Target, a bacterial DUF1858 domain-containing protein: MKQAIRSDMTLLDIVSAHEQTIETFHRYDEQAGVCLCCTALFDTVEAVASAYQLDLGALMVDLNQAASQA

Starting design, a 91-residue minibinder: HNLSKKERKERRRLRKMAKGLLKQIKRYVKEVKNVPEEVRRAFKEVLKHEDDPELQLELMEKVAEEFPDEEVVKLALKFFRLHLLVVEMLQ

Co-folded model of the target and the binder:
């Protein structure tokens, strides 16, 4: 319940805790021009959003929505 | 064995992810700093078994038993669990 996804977490932290977020990150791969989970697992979400020009706010909403599903 | 167009795209994506995961951990182990030499040697032994993700995880779990307080080991354990999960999704 208090395990919300934060932007200072790494992609590895997030997908390890919430496997359904793998698909969430994949939806951003085309925009990023890379496979995020293939290349950036040890980077924070905020660093990835900055590096690849992604909308951090939207990404965080999508990640937390995915994590709340069964 | 009939795969839909969506399923074939998903499998291709997961295969790419599995390959990328191995590349990432090999780089991470090579570049990580402040790691006891014994732990670095253990990582290299685990990485020798890249054709056997279940064995990699089993070996990594043993490393975690010996070095439970090393953050690098905790992170690597998460990583090898994820790698096995992705491989199993391809089954």
């Amino acid at each position: 319940m208090k395990q919300a996804i934060r932007s200072d977490m790494t992609l590895l932290d997030i997908v390890s805790a919430h496997e359904q977020t793998i698909e969430t990150f994949h939806r951003y791969d085309e925009q990023a021009g890379v496979c995020l989970c293939c290349t950036a697992l040890f980077d924070t979400v905020e660093a990835v959003a900055s590096a690849y020009q992604l909308d951090l706010g939207a990404l965080m909403v999508d990640l937390n929505q995915a994590a709340s599903q069964a | 064995h009939n795969l839909s167009k969506k399923e074939r795209k998903e499998r291709r994506r997961l295969r790419k992810m599995a390959k990328g995961l191995l590349k990432q951990i090999k780089r991470y182990v090579k570049e990580v700093k402040n790691v006891p030499e014994e732990v670095r040697r253990a990582f290299k032994e685990v990485l020798k078994h890249e054709d056997d993700p279940e064995l990699q995880l089993e070996l990594m779990e043993k490393v975690a038993e010996e070095f439970p307080d090393e953050e690098v080991v905790k992170l690597a354990l998460k990583f090898f669990r994820l790698h096995l999960l992705v491989v199993e999704m391809l089954q």

The site combined helical target residues, including Leu12, Val15, Ile22 and His26, with a partly helical, partly looped stretch from Cys35 to Phe42. Binder helix 1 ran past Ile22 and His26 and along that stretch, while helix 4 lay against the target's Leu12, Asp13, Val15, Glu19, Leu41 and Phe42. All structures and binding effects here were inferred by computation, not observed.

## Gln24 to Tyr

In binder helix 1, Gln24 hydrogen-bonded to the target backbone at Cys37, Cys38, Ala40 and Leu41. With Tyr, predicted affinity was far lower. No reliable bound structure emerged, possibly because the rigid ring could not fit against this backbone.

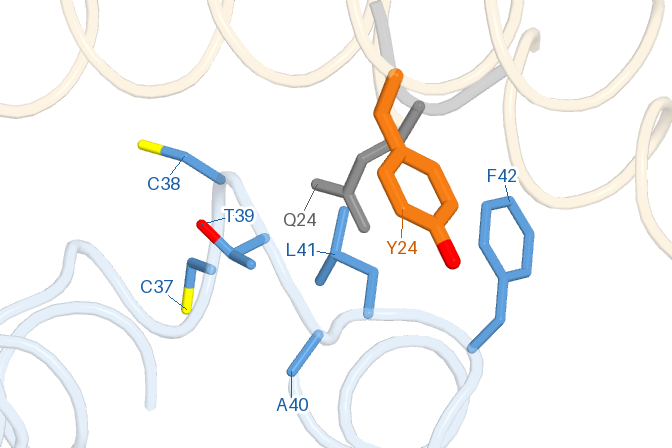
Gln24 to Tyr beside target Cys37 to Phe42, with the old side chain gray, the new one orange and target residues blue. Here and below, any dashes link polar atoms that lie close in one sampled model; the text goes by what most predictions agree on, which may be fewer bonds.

## Glu88 to Lys

Glu88, in binder helix 4, had no persistent contact with the target. Reversing its charge was predicted to be neutral. Lys made no lasting contact either, which probably explained the tolerance.

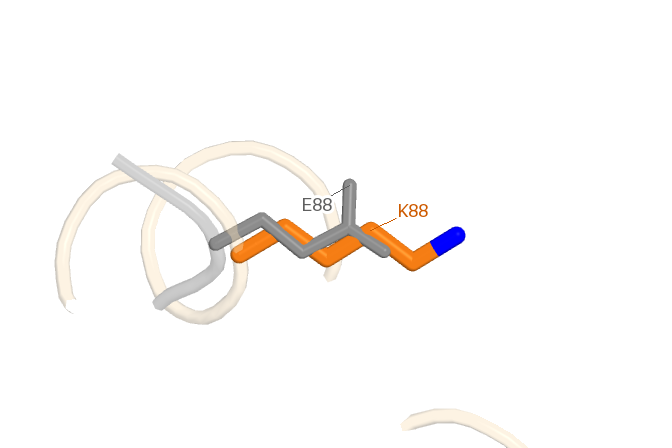
Glu88 to Lys, with no target residue near enough to show.

## Gly20 to Trp

Gly20 of binder helix 1 only grazed target Cys38. Mutation to Trp was predicted to be strongly deleterious. The variant could not be placed on the target with confidence, suggesting too little room for so large a side chain.

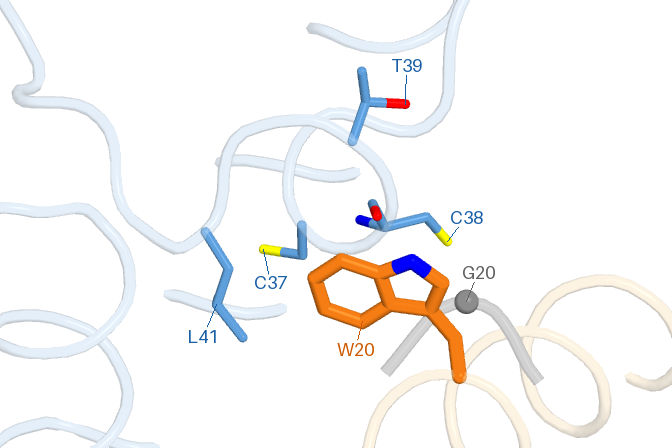
Gly20 to Trp near target Cys37, Cys38, Thr39 and Leu41.

## Leu82 to Lys

Leu82 of binder helix 4 rested against target Val15 and Leu41. Predicted affinity fell sharply with Lys, and no dependable complex was obtained. Putting a charge on this nonpolar patch was the likely cost.

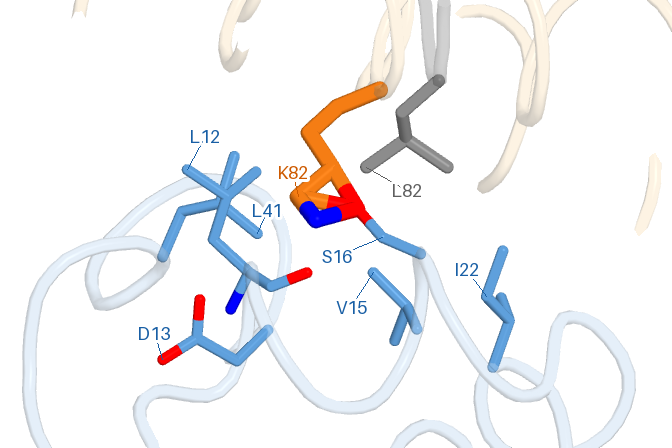
Leu82 to Lys near target Leu12, Val15, Ser16 and Leu41.

## Arg13 to Tyr

In binder helix 1, Arg13 formed a salt bridge with target Glu23 and both touched and hydrogen-bonded to His26. The Tyr variant had far higher predicted affinity and replaced the starting design as the reference. Its ring met target Ile22, His26 and Cys35, a surface that apparently suited an aromatic group better than a charged one. Elsewhere, binder Lys16 reached target Cys38, and binder Leu82 left target Leu41.

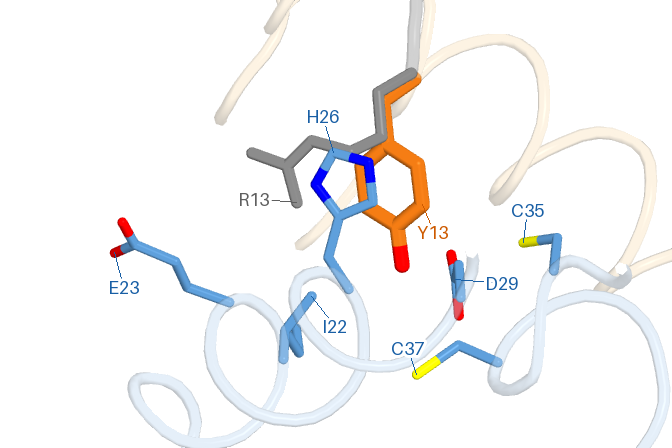
Arg13 to Tyr among target Ile22, Glu23, His26 and Cys35.

## Leu21 to Phe

Leu21, in binder helix 1, leaned on target Leu41. Phe was predicted to be deleterious. It kept that contact, and binder Gln24 added one with target Phe42, so the contacts did not explain the loss.

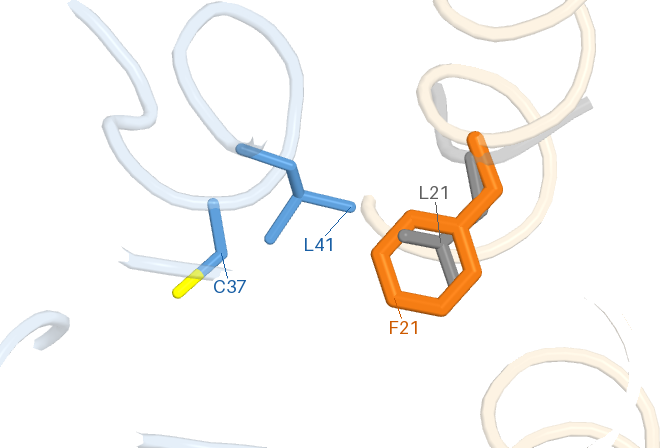
Leu21 to Phe beside target Cys37 and Leu41.

## Phe79 to Leu

In the reference, Phe79 of binder helix 4 touched target Leu41. Predicted affinity was lower with Leu, which met target Leu12 and Phe42 instead. Binder Leu82 regained target Leu41, but binder Gln24 lost its hydrogen bond to target Ala40. The smaller side chain may have changed how the binder sat on the loop.

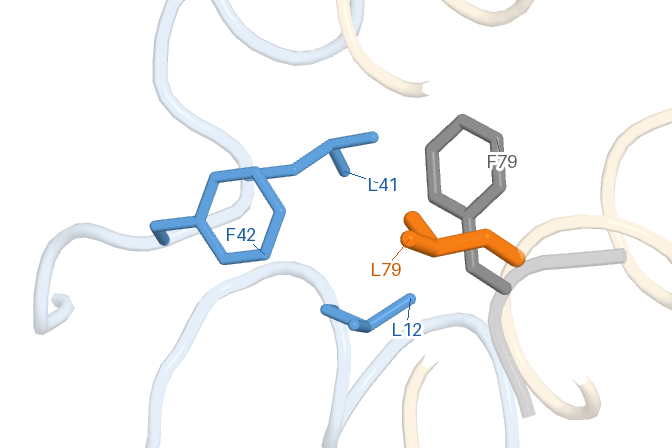
Phe79 to Leu with target Leu12, Leu41 and Phe42.

## Tyr13 to Ile

Binder Tyr13 lay against target Ile22, His26 and Cys35. Changing it to Ile lowered predicted affinity. Only the His26 contact remained, suggesting that a nonpolar side chain also needed the ring's reach.

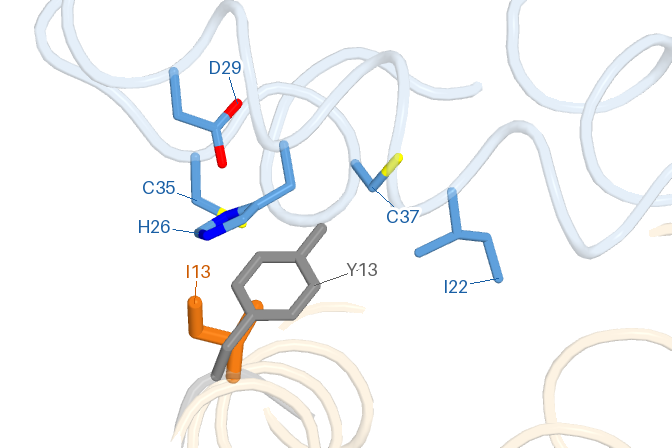
Tyr13 to Ile near target Ile22, His26 and Cys35.

## Met17 to Ile

Met17 of binder helix 1 spanned target Ile22 and Cys37. The mutation to Ile was predicted to be deleterious. The new residue touched only Cys37, and binder Tyr13 lost target Cys35. A shorter, branched side chain probably could not bridge the same gap.

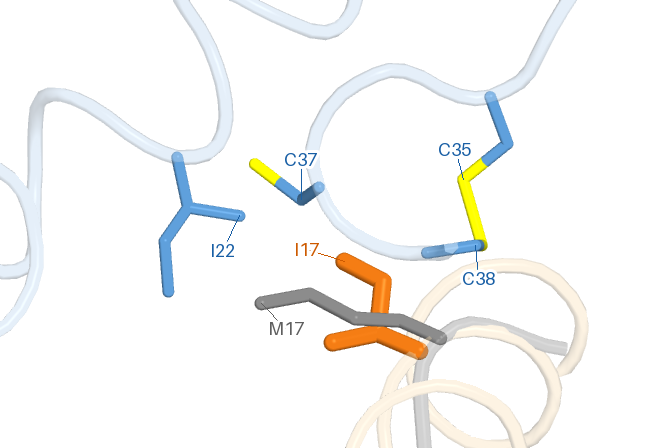
Met17 to Ile among target Ile22, Cys35 and Cys37.

## Gln24 to Asn

Binder Gln24 hydrogen-bonded along the target backbone and packed against Cys38, Thr39 and Leu41. Shortening it to Asn gave much lower predicted affinity. Only the hydrogen bond to target Cys38 survived, presumably because the amide no longer reached its other partners.

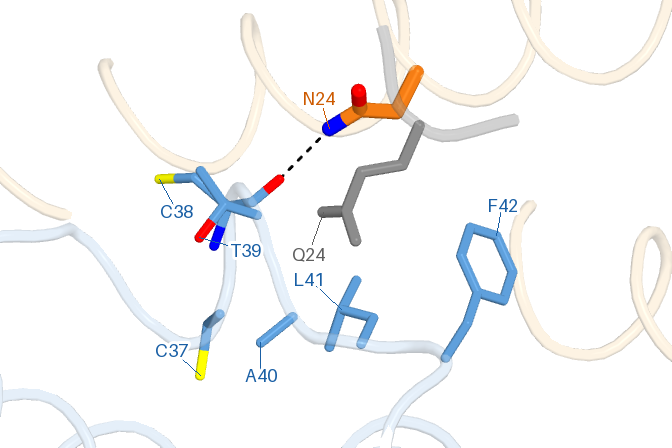
Gln24 to Asn beside target Cys37 to Phe42.

## Gly20 to Phe

Binder Gly20 made only glancing contact with target Cys38. Predicted affinity was lower with Phe, although the ring packed against Cys38. Crowding was plausible, as with Trp, but the contacts did not show a cause.

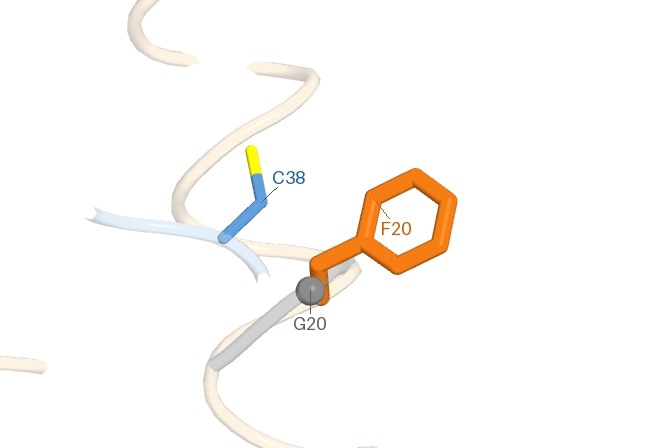
Gly20 to Phe next to target Cys38.

## Tyr13 to Gln

The ring of binder Tyr13 covered target Ile22, His26 and Cys35. Gln in its place was predicted to be highly deleterious. It still touched target His26 and hydrogen-bonded to His26 and Asp29, but these polar contacts apparently could not replace the ring's broader packing.

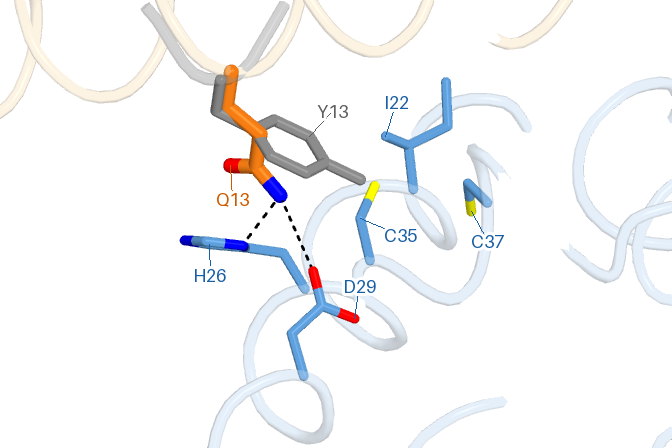
Tyr13 to Gln with target Ile22, His26, Asp29 and Cys35.

## Leu21 to Met

Binder Leu21 contacted target Leu41. Met was predicted to be beneficial, and this variant, which retained Tyr13, became the reference. Met kept the Leu41 contact, while binder Gln24 gained target Phe42. Phe had produced the same contacts with the opposite outcome, so the difference may have come from the flexible fit of Met.

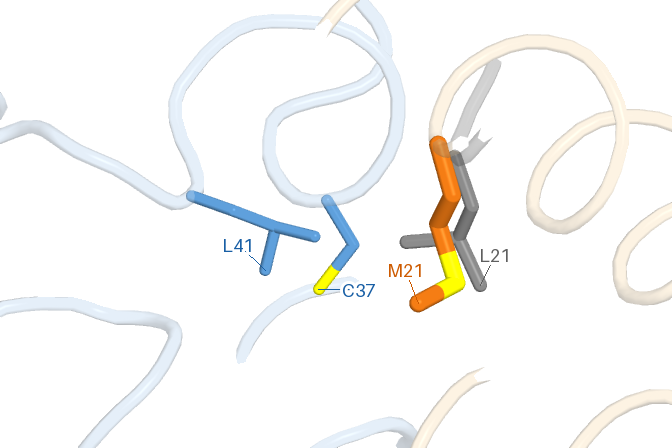
Leu21 to Met beside target Cys37 and Leu41.

## Leu90 to Ala

Leu90, in binder helix 4, had no stable partner on the target. Predicted affinity was higher with Ala, which joined Tyr13 and Met21 in the reference. Ala also lacked a stable partner, and binder Tyr13 lost target Ile22, so the contacts left the gain unexplained.

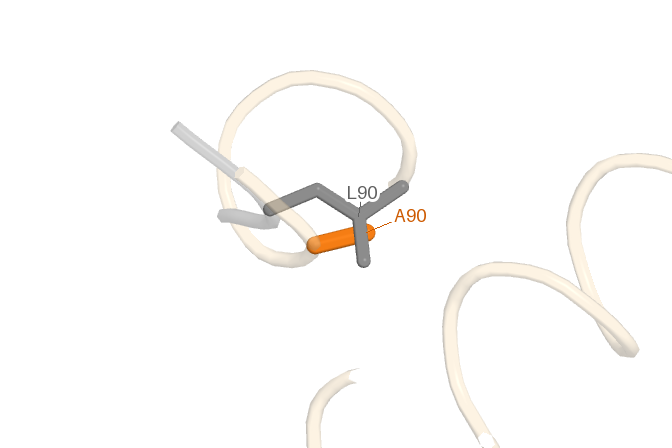
Leu90 to Ala, with no target residue near enough to show.

## Leu82 to His

Binder Leu82 now rested on target Val15 alone. His lowered predicted affinity, despite touching target Leu12, Val15 and Ser16. Binder Arg27 gained a hydrogen bond to the backbone of target Thr39, while binder Leu75 lost target Leu12. The polar ring may have matched this largely nonpolar patch poorly.

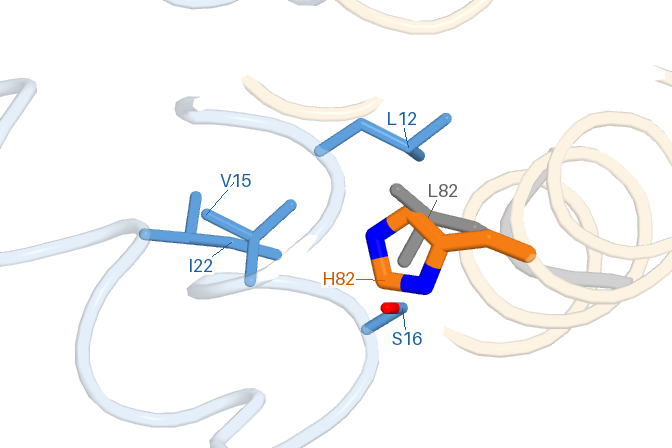
Leu82 to His near target Leu12, Val15 and Ser16.

## Leu82 to Glu

Binder Leu82, in contact with target Val15, was next changed to Glu. Predicted affinity was far lower, and the bound arrangement was uncertain. Together with the Lys variant, this suggested that neither charge suited the position.

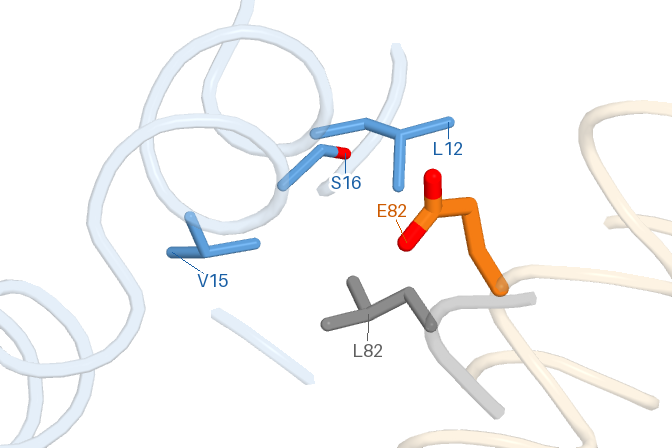
Leu82 to Glu near target Leu12, Val15 and Ser16.

## Leu85 to Asp

Leu85 of binder helix 4 lay against target Glu19. Asp was predicted to be neutral and was not carried forward. It kept the contact while bringing like charges together, and binder Leu82 also reached Glu19. Exposure to water may have softened the repulsion.

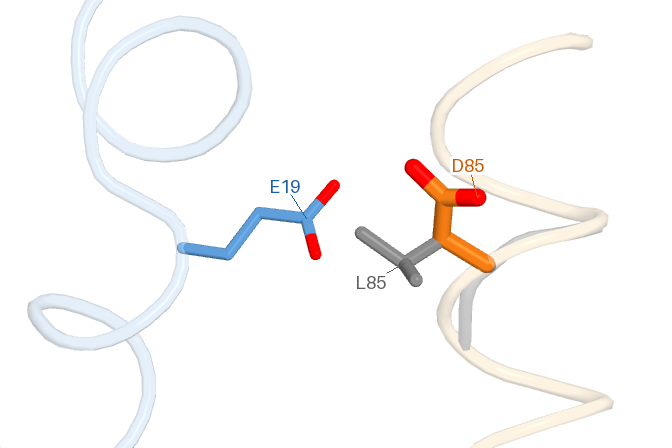
Leu85 to Asp beside target Glu19.

## Gln24 to Met

Besides its hydrogen bonds to the target backbone, binder Gln24 touched target Cys38, Thr39, Leu41 and Phe42. Predicted affinity was about the same with Met, and the reference kept Gln. Met gave up the hydrogen bonds but packed along target Cys38 to Phe42, and binder Leu82 gained target Leu12. Packing by a flexible chain of similar length probably compensated.

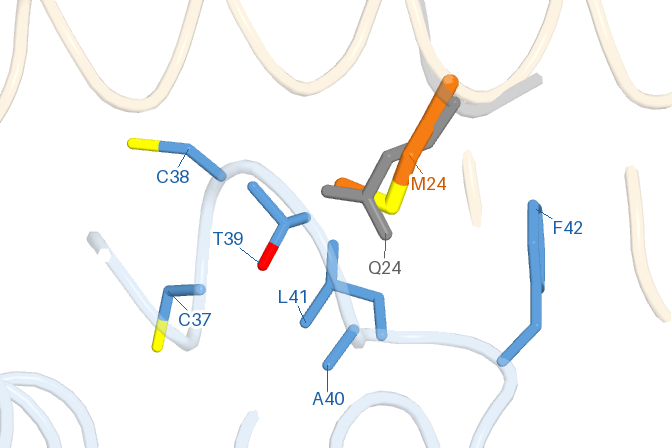
Gln24 to Met beside target Cys37 to Phe42.

## The resulting design

The best design combined Arg13 to Tyr, Leu21 to Met and Leu90 to Ala. Its interface was modelled with confidence, and its predicted affinity was far higher than that of the starting design.

Final sequence: HNLSKKERKERRYLRKMAKGMLKQIKRYVKEVKNVPEEVRRAFKEVLKHEDDPELQLELMEKVAEEFPDEEVVKLALKFFRLHLLVVEMAQ

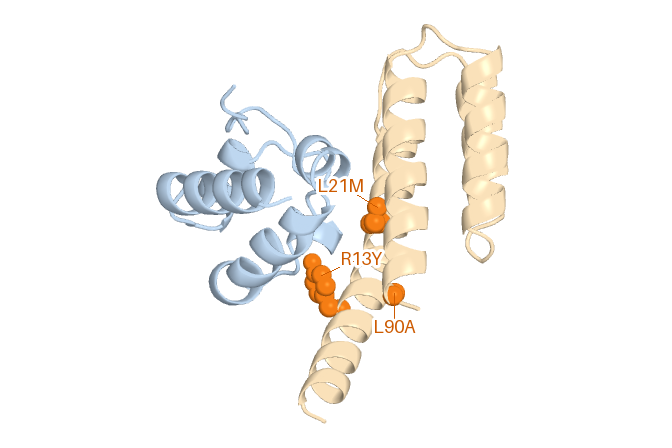
The final complex, with the target pale blue, the binder pale orange and side chains that differ from the start as orange spheres.

## What the predictions favored

On binder helix 1, the predictions favored Tyr at position 13, against target His26 and Cys35, over Arg, Ile or Gln. Flexible Met was preferred to Ile at 17, across target Ile22 and Cys37, and to Leu or Phe at 21, on target Leu41. Position 24 called for a long, unbranched side chain along target Cys38 to Phe42: Gln and Met both served, whereas short Asn and bulky Tyr carried large predicted penalties. At 20, Gly was favored over aromatic residues.

On binder helix 4, the predictions favored Ala over Leu at 90, for no evident reason, and tolerated Asp at 85 and Lys at 88. The helix's main role appeared to be covering the nonpolar patch of target Leu12, Val15, Leu41 and Phe42. There the predictions favored Phe over Leu at binder position 79, and keeping Leu at 82 while avoiding His and, above all, a charge of either sign.